Q: A phenylalanine sits amid the strands that form this site. What is the target, and what is set against it?

A: The target is a DUF3558 domain-containing protein from Actinoplanes, possibly just one domain of it, and the design is a 76-residue minibinder. All structures and effects here are computed, and none has been confirmed by experiment.

Q: These are the sequences.

Target: MKRWTCAVMAVALAGGCSAPATSAPPAARSGMGSVSVPDPCTLLSRDDVTELTHRDVTQIDHGDGYCQWQQEDGQLAVFVSRTDPAEFHSTVDGIGDGACWSSGHLYVLYGTLQIDVYSRGGDDLPDAKRVAETVITRL

Starting binder: MAIIIIKNLEGIRVILYDEDGNIILAFYIPASYSKEEVKKYIEKNKEEFKKKFLRFNKKDAESFEYFIELVLEKLQ

Predicted complex (target, then binder):
Amino acid sequence: MKRWTCAVMAVALAGGCSAPATSAPPAARSGMGSVSVPDPCTLLSRDDVTELTHRDVTQIDHGDGYCQWQQEDGQLAVFVSRTDPAEFHSTVDGIGDGACWSSGHLYVLYGTLQIDVYSRGGDDLPDAKRVAETVITRL
Amino acid sequence: MAIIIIKNLEGIRVILYDEDGNIILAFYIPASYSKEEVKKYIEKNKEEFKKKFLRFNKKDAESFEYFIELVLEKLQ
Repeated sequence: MKRWTCAVMAVALAGGCSAPATSAPPAARSGMGSVSVPDPCTLLSRDDVTELTHRDVTQIDHGDGYCQWQQEDGQLAVFVSRTDPAEFHSTVDGIGDGACWSSGHLYVLYGTLQIDVYSRGGDDLPDAKRVAETVITRL
Repeated sequence: MAIIIIKNLEGIRVILYDEDGNIILAFYIPASYSKEEVKKYIEKNKEEFKKKFLRFNKKDAESFEYFIELVLEKLQ
């Protein structure tokens, strides 16, 4: 191989676990009592992440609407955002109000929040499920 | 590197991955933002995004401006 290291970026559009815009839902009813979006870095400690993923955390990176735990042989990222529950399509049973596994992300509906867990480096779906279950208990 | 842009009724999530599948940078733009508000949001946070980008992508330090340009183009 004498492949040039080129910073080629591929861009893909995806709908996650929500239906593509098939019709404008009459959105109207924003949540009563207005759900604040919690900071994911406050929901899981370093020790929690180590226990849930079986991987030691080397660094914690905070971002807008997400938290990222760098690990020796992997990574955990958790995103929390508002979502339209009516548009969420569940394909994974037994967690939150519905869940979907897509492109390495576990998307979990809980009320009007979407919890998105990306766990890489282990048994990715089971690890993401344990993380999501724990996050939910702390919302 | 790969970029995933997830558009739904609530907003747009942009996620940048490295070659090994590690997330380098992610952010979220509410669906209520106009084109000008998206540009302002990205510009306001550009230094923070750049700092995170360069931490994980040291070999491609010059590619950050290219990444931002691509994202703005796709969000048009």

How do they meet?

A: The binder's Arg13, Ile15, Ile23 and Ala26 surround that phenylalanine, target Phe79, while its first strand pairs with the target's N-terminal stretch. Each variant makes swaps in the parent sequence, the best binder up to that point.

Q: What does p.Ile6Arg + p.Ile24Ser do?

A: It is predicted to bind more tightly and becomes the parent sequence. On the first strand, Ile6 rests against target Gly15, whereas arginine reaches target Ala14, hydrogen-bonds to Tyr107 and forms a salt bridge with Asp116. Position 24 makes no lasting contact either way, so arginine's long reach and polar tip are the likelier cause.

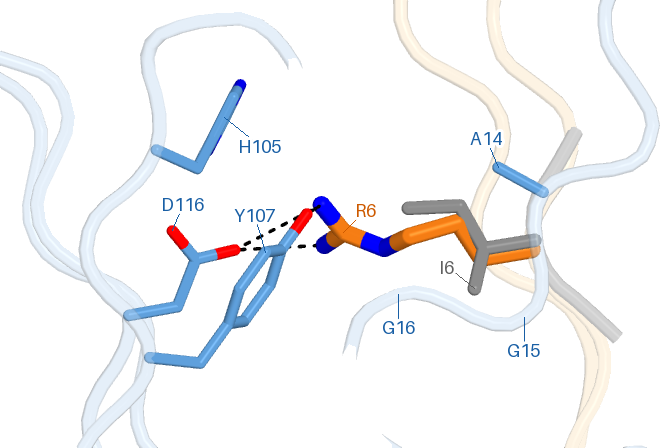
The p.Ile6Arg swap, old side chain gray and new orange, with target residues including Tyr107 and Asp116 in blue. Each close-up shows one of several predicted models, with close polar atoms joined by dashes; the text counts only contacts that most of the models share.

Q: And p.Asp20Lys + p.Tyr66Glu + p.Phe67Asp?

A: This is a better predicted binder, and all three swaps stay. Loop position 20 keeps its backbone hydrogen bond to target Arg120. In the second helix, position 66 loses target Met9 and position 67 remains unengaged. Binder Glu10 gains a hydrogen bond to the target's Arg82 backbone, but the contacts single out no swap.

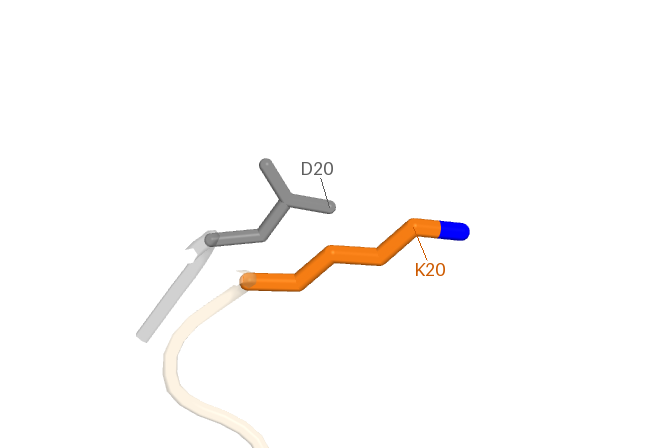
The p.Asp20Lys swap, with no target residue close enough to draw.

Q: What about p.Ile4Glu?

A: It is computed to be favorable and is kept. This first-strand isoleucine grazes target Ser103, and glutamate grazes His105 and Tyr107 instead. The benefit may be indirect: the binder repositions, its Leu9 meeting target Arg82 and its Arg13 pairing with target Asp116.

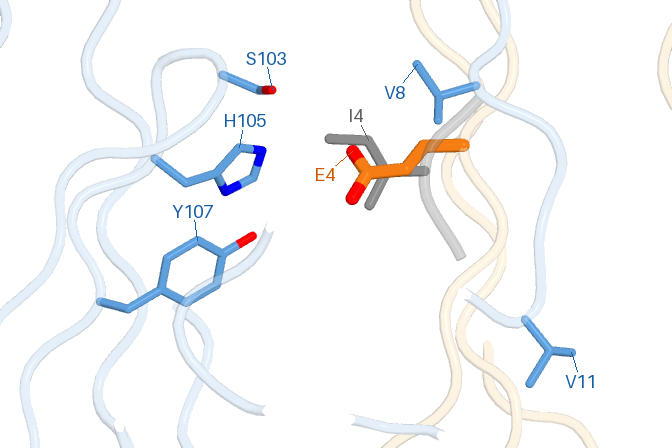
The p.Ile4Glu swap near target Ser103, His105 and Tyr107.

Q: How does p.Leu9Lys + p.Glu10Tyr fare?

A: It is predicted to bind more weakly, so the parent sequence stands. In this binder loop, Leu9 lies against target Arg82 and Thr83, while Glu10 bonds to both Arg82's charged group and its backbone. Lysine finds a salt bridge with target Asp84 and tyrosine lies along Arg82 to Asp84, but the pose moves, and these apparently fail to replace glutamate's bonds.

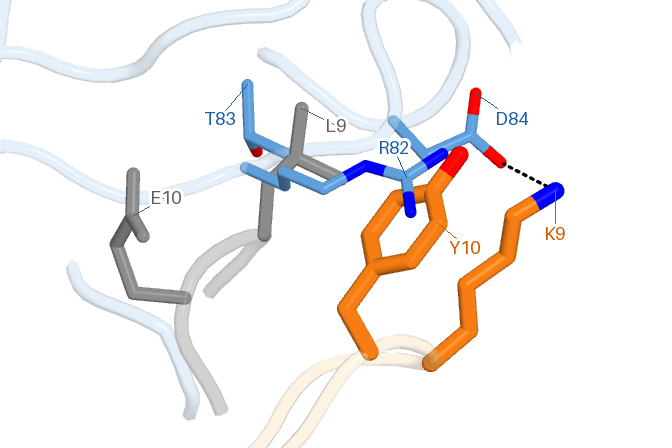
The p.Leu9Lys + p.Glu10Tyr swaps by target Arg82, Thr83 and Asp84, with the old binder overlaid on the new pose.

Q: And p.Met1Gly + p.Asn22Asp + p.Ser34Asn + p.Lys74Ile?

A: Expected to be a stronger binder, this becomes the parent sequence. At loop position 22, a hydrogen bond to target Arg120 becomes a salt bridge, and aspartate also bonds to target Gln70. Position 1 loses its backbone bond to target Cys6, position 34 stays clear, and position 74 still meets target Met9. The charge pairing is a plausible cause, though it is not isolated.

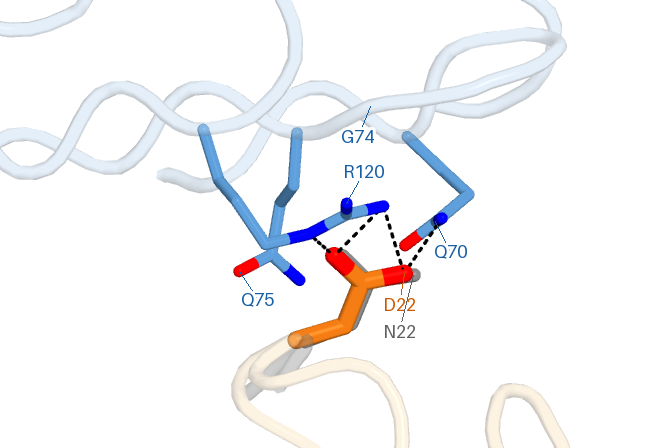
The p.Asn22Asp swap among target Gln70, Gln75 and Arg120.

Q: What comes of p.Ile3Gly + p.Tyr17Trp + p.Tyr28Pro?

A: It is a far poorer predicted binder and is dropped. In the parent sequence, Ile3 skims target residues 8 to 10, Tyr17 bonds to target His105 and leans on Tyr118, and Tyr28 meets target Asp64. The variant has no reliable placement to inspect. Glycine and proline may destabilize their strands, or tryptophan may fit badly.

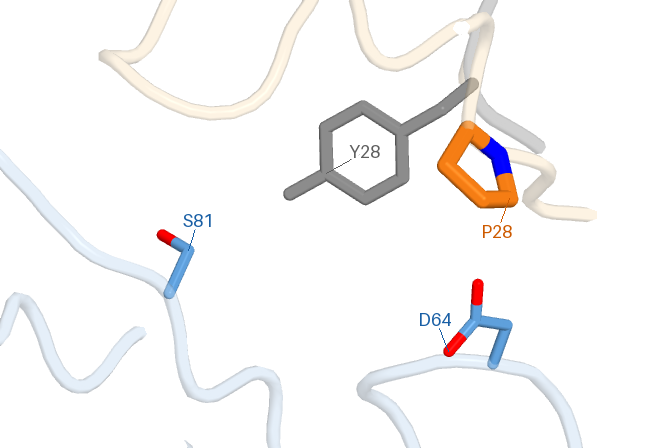
The p.Tyr28Pro swap near target Asp64 and Ser81.

Q: And p.Ile3Ser + p.Glu10Arg + p.Lys20Arg?

A: This is computed to be highly unfavorable and is discarded. Ser3 loses isoleucine's light contacts, and Arg10 loses glutamate's hold on target Ser81 and Arg82, plausibly through charge repulsion. Arg20 adds a bond to the target's Glu72 backbone but remains a positive charge beside target Arg120. The binder shifts, and its Ile15 leaves target Phe79.

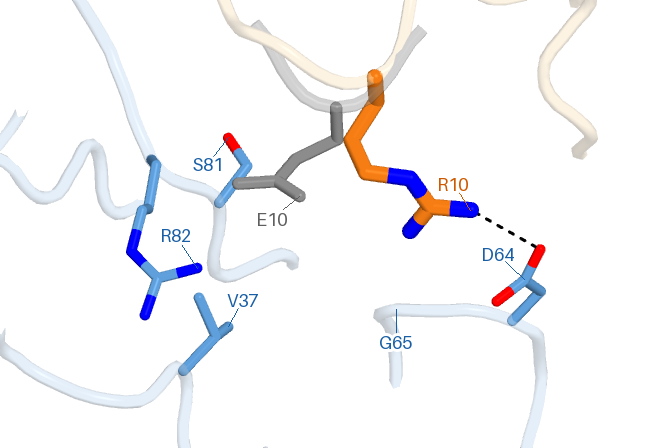
The p.Glu10Arg swap near target Ser81 and Arg82.

Q: What does p.Asn8Val do?

A: Weaker binding is predicted, so asparagine stays. Both side chains at this first-strand position only brush target Ser81, and the contacts leave the loss unexplained.

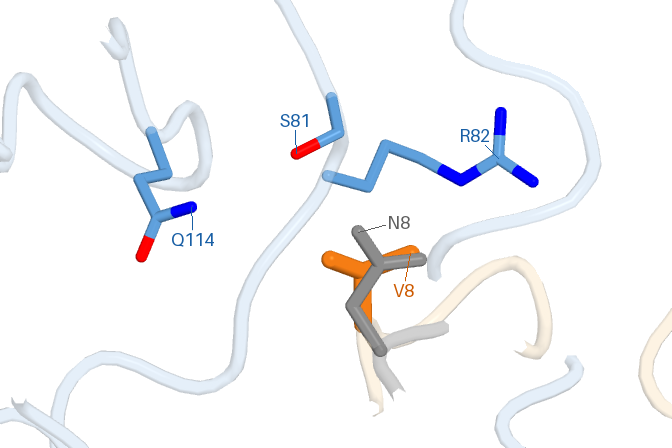
The p.Asn8Val swap near target Ser81, Arg82 and Gln114.

Q: And p.Gly1Met + p.Ala2Lys + p.Arg6Leu + p.Ile15Met?

A: The variant is expected to be a weaker binder and is set aside. Positions 1 and 2 make only glancing contacts before and after. On the second strand, Met15 keeps target Phe79 and adds His105. Arg6 lies against target Ala12 and Tyr107, whereas leucine only skims Gly15 and Tyr107, which may account for the loss.

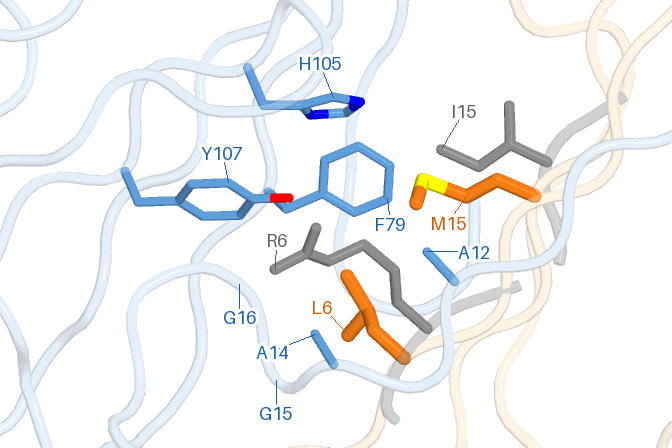
The p.Arg6Leu + p.Ile15Met swaps with target Ala12, Phe79, His105 and Tyr107.

Q: What about p.Arg6Val + p.Glu62Gln + p.Glu66Gln?

A: It is a poorer predicted binder and is not kept. Valine hardly reaches target Tyr107, and the second-helix glutamines lose the glutamates' faint contacts with target Lys2 and, for position 66, Arg3. As the pose moves, binder Arg13 parts from target Asp116. Any of these could contribute.

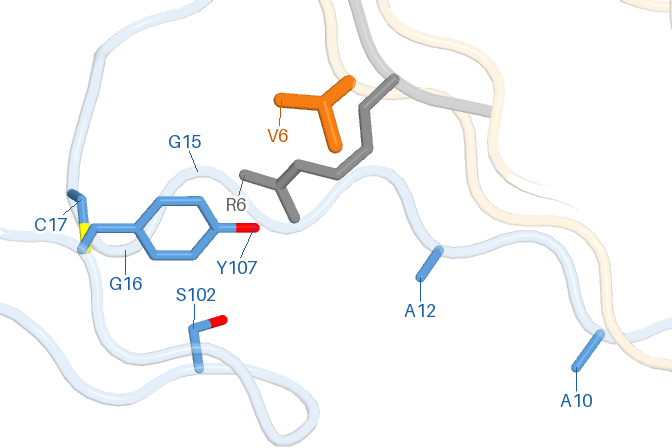
The p.Arg6Val swap near target Ala12 and Tyr107.

Q: And p.Glu4Val + p.Asn8Tyr + p.Ile23Gln + p.Ala26Tyr?

A: Much weaker binding is predicted, and the parent sequence holds. Val4 drifts toward target Ala12, while Tyr8 gains target Phe79 and Asp116. But positions 23 and 26 lose Phe79, along with their respective backbone bonds to target Gln68 and Tyr66, and binder Ile15 leaves Phe79 too. Polar glutamine and bulky tyrosines probably disrupt a snug hydrophobic cluster.

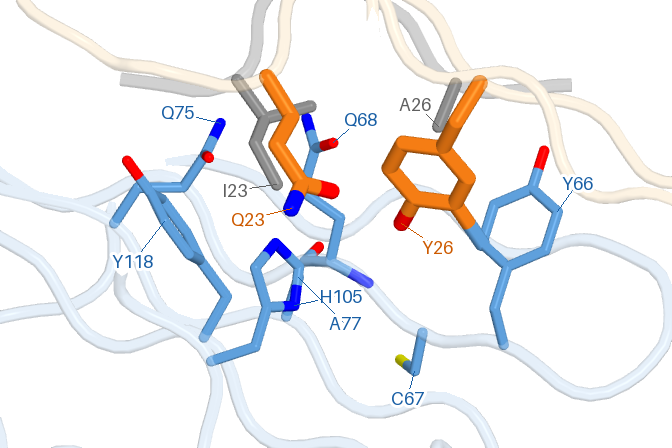
The p.Ile23Gln + p.Ala26Tyr swaps with target Tyr66, Gln68, Gln75 and Tyr118.

Q: How does p.Arg6Ile fare?

A: It is expected to be a much weaker binder, so arginine stays. Isoleucine only grazes target Ala12, Gly15 and Tyr107, and binder Ile15 loses target Phe79. This swap isolates position 6 and, in line with the leucine and valine variants, suggests that shorter hydrophobic side chains cannot engage Tyr107 as arginine does.

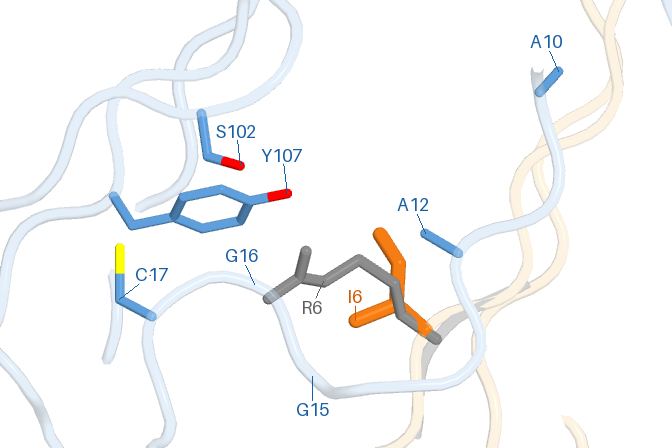
The p.Arg6Ile swap near target Ala12, Gly15 and Tyr107.

Q: And p.Tyr28Phe?

A: It is computed to be unfavorable and is dropped. Without the hydroxyl, this third-strand residue's contact with target Asp64 fades. The binder shifts, its Tyr41 bonding to Asp64 while its Glu10 loses target Ser81 and the Arg82 backbone. The hydroxyl may suit this polar edge.

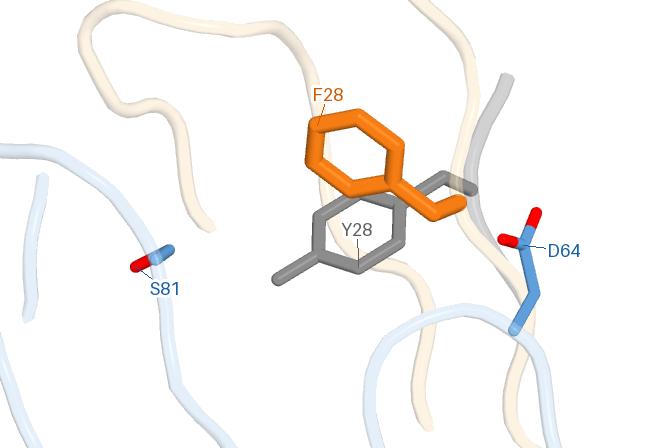
The p.Tyr28Phe swap near target Asp64 and Ser81.

Q: What does p.Glu62Ala do?

A: Predicted binding is essentially unchanged, and the parent sequence stays. Alanine loses only a fleeting contact with target Lys2, which seems to matter little.

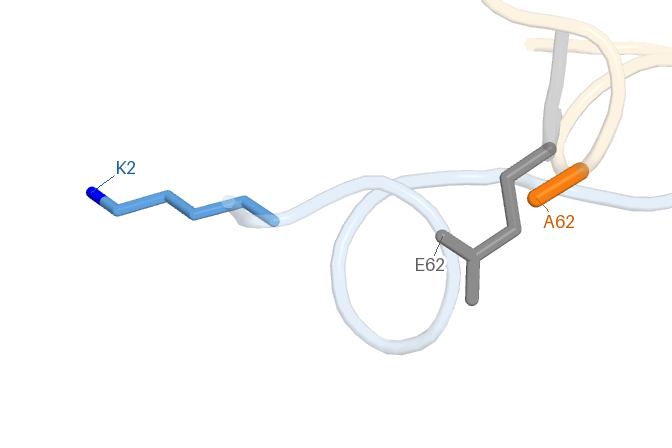
The p.Glu62Ala swap near target Lys2.

Q: And p.Arg55Glu?

A: It is predicted to bind more tightly and is adopted. This first-helix position gives up a salt bridge with target Asp61, but its backbone now bonds to target Gln59. So does the backbone of binder Phe56, which trades target Gln70 for Gly63. Better seating of the helix may outweigh the lost charge pair.

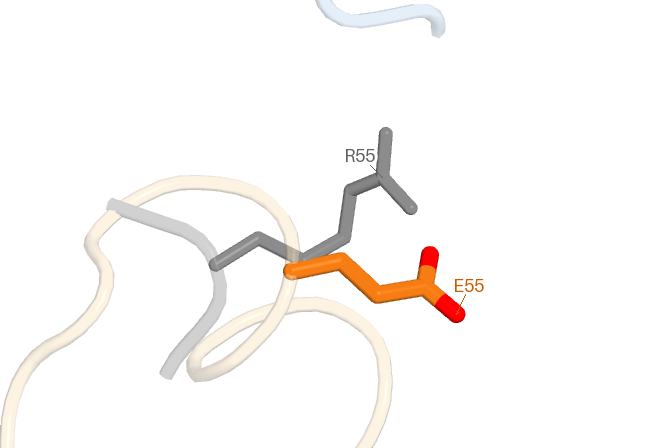
The p.Arg55Glu swap, with the old binder overlaid on the new pose and no target residue near enough to draw.

Q: What about p.Ala2Leu + p.Glu55His?

A: This is a poorer predicted binder and is not kept. Position 2 stays unengaged, and His55 retains the backbone bond to target Gln59. However, binder Phe56 loses target Gln59 and Gly63, and binder Leu70 loses target Met9. Histidine may seat the helix less well, though leucine could share the blame.

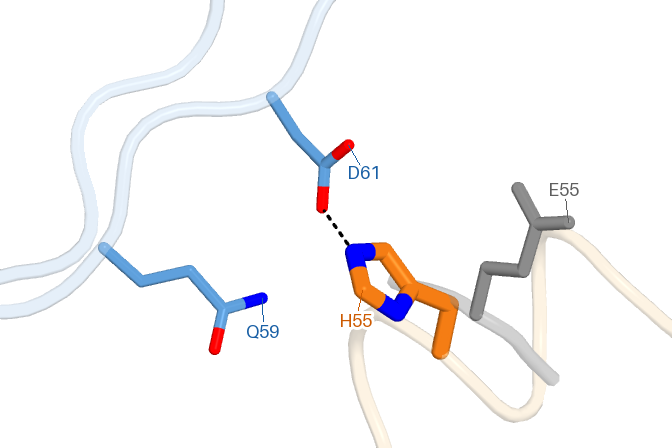
The p.Glu55His swap near target Gln59 and Asp61.

Q: Which design is best overall?

A: The p.Arg55Glu variant, carrying all the swaps kept before it. It is predicted to bind far more tightly than the start, with a confidently modelled interface.

Final binder: GAIEIRKNLEGIRVILYDEKGDISLAFYIPASYNKEEVKKYIEKNKEEFKKKFLEFNKKDAESFEEDIELVLEILQ

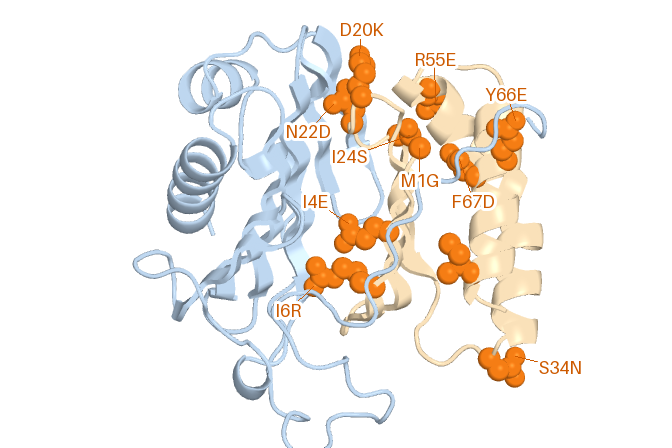
The final complex, target pale blue and binder pale orange, with side chains that differ from the start as orange spheres.

Q: What does this target want from a binder?

A: The predictions favor compact hydrophobic side chains at binder positions 15, 23 and 26 around target Phe79, with Tyr17 meeting target His105 and Tyr118. They favor arginine at 6 for target Tyr107 and at 13 for Asp116, and acids at 10 and 22 facing target Arg82 and Arg120. Backbone pairing and the hydrophobic Leu70 and Ile74 hold the target's N-terminal stretch.

Single swaps support Glu4, Arg6, Asn8, Tyr28 and Glu55 in the binder, while position 62 appears tolerant; the other preferences rest on contacts or combined swaps. The predictions disfavor shorter hydrophobics at 6 and, less certainly, losing the acid at 10, crowding position 26, or putting glycine or proline into the contacting strands.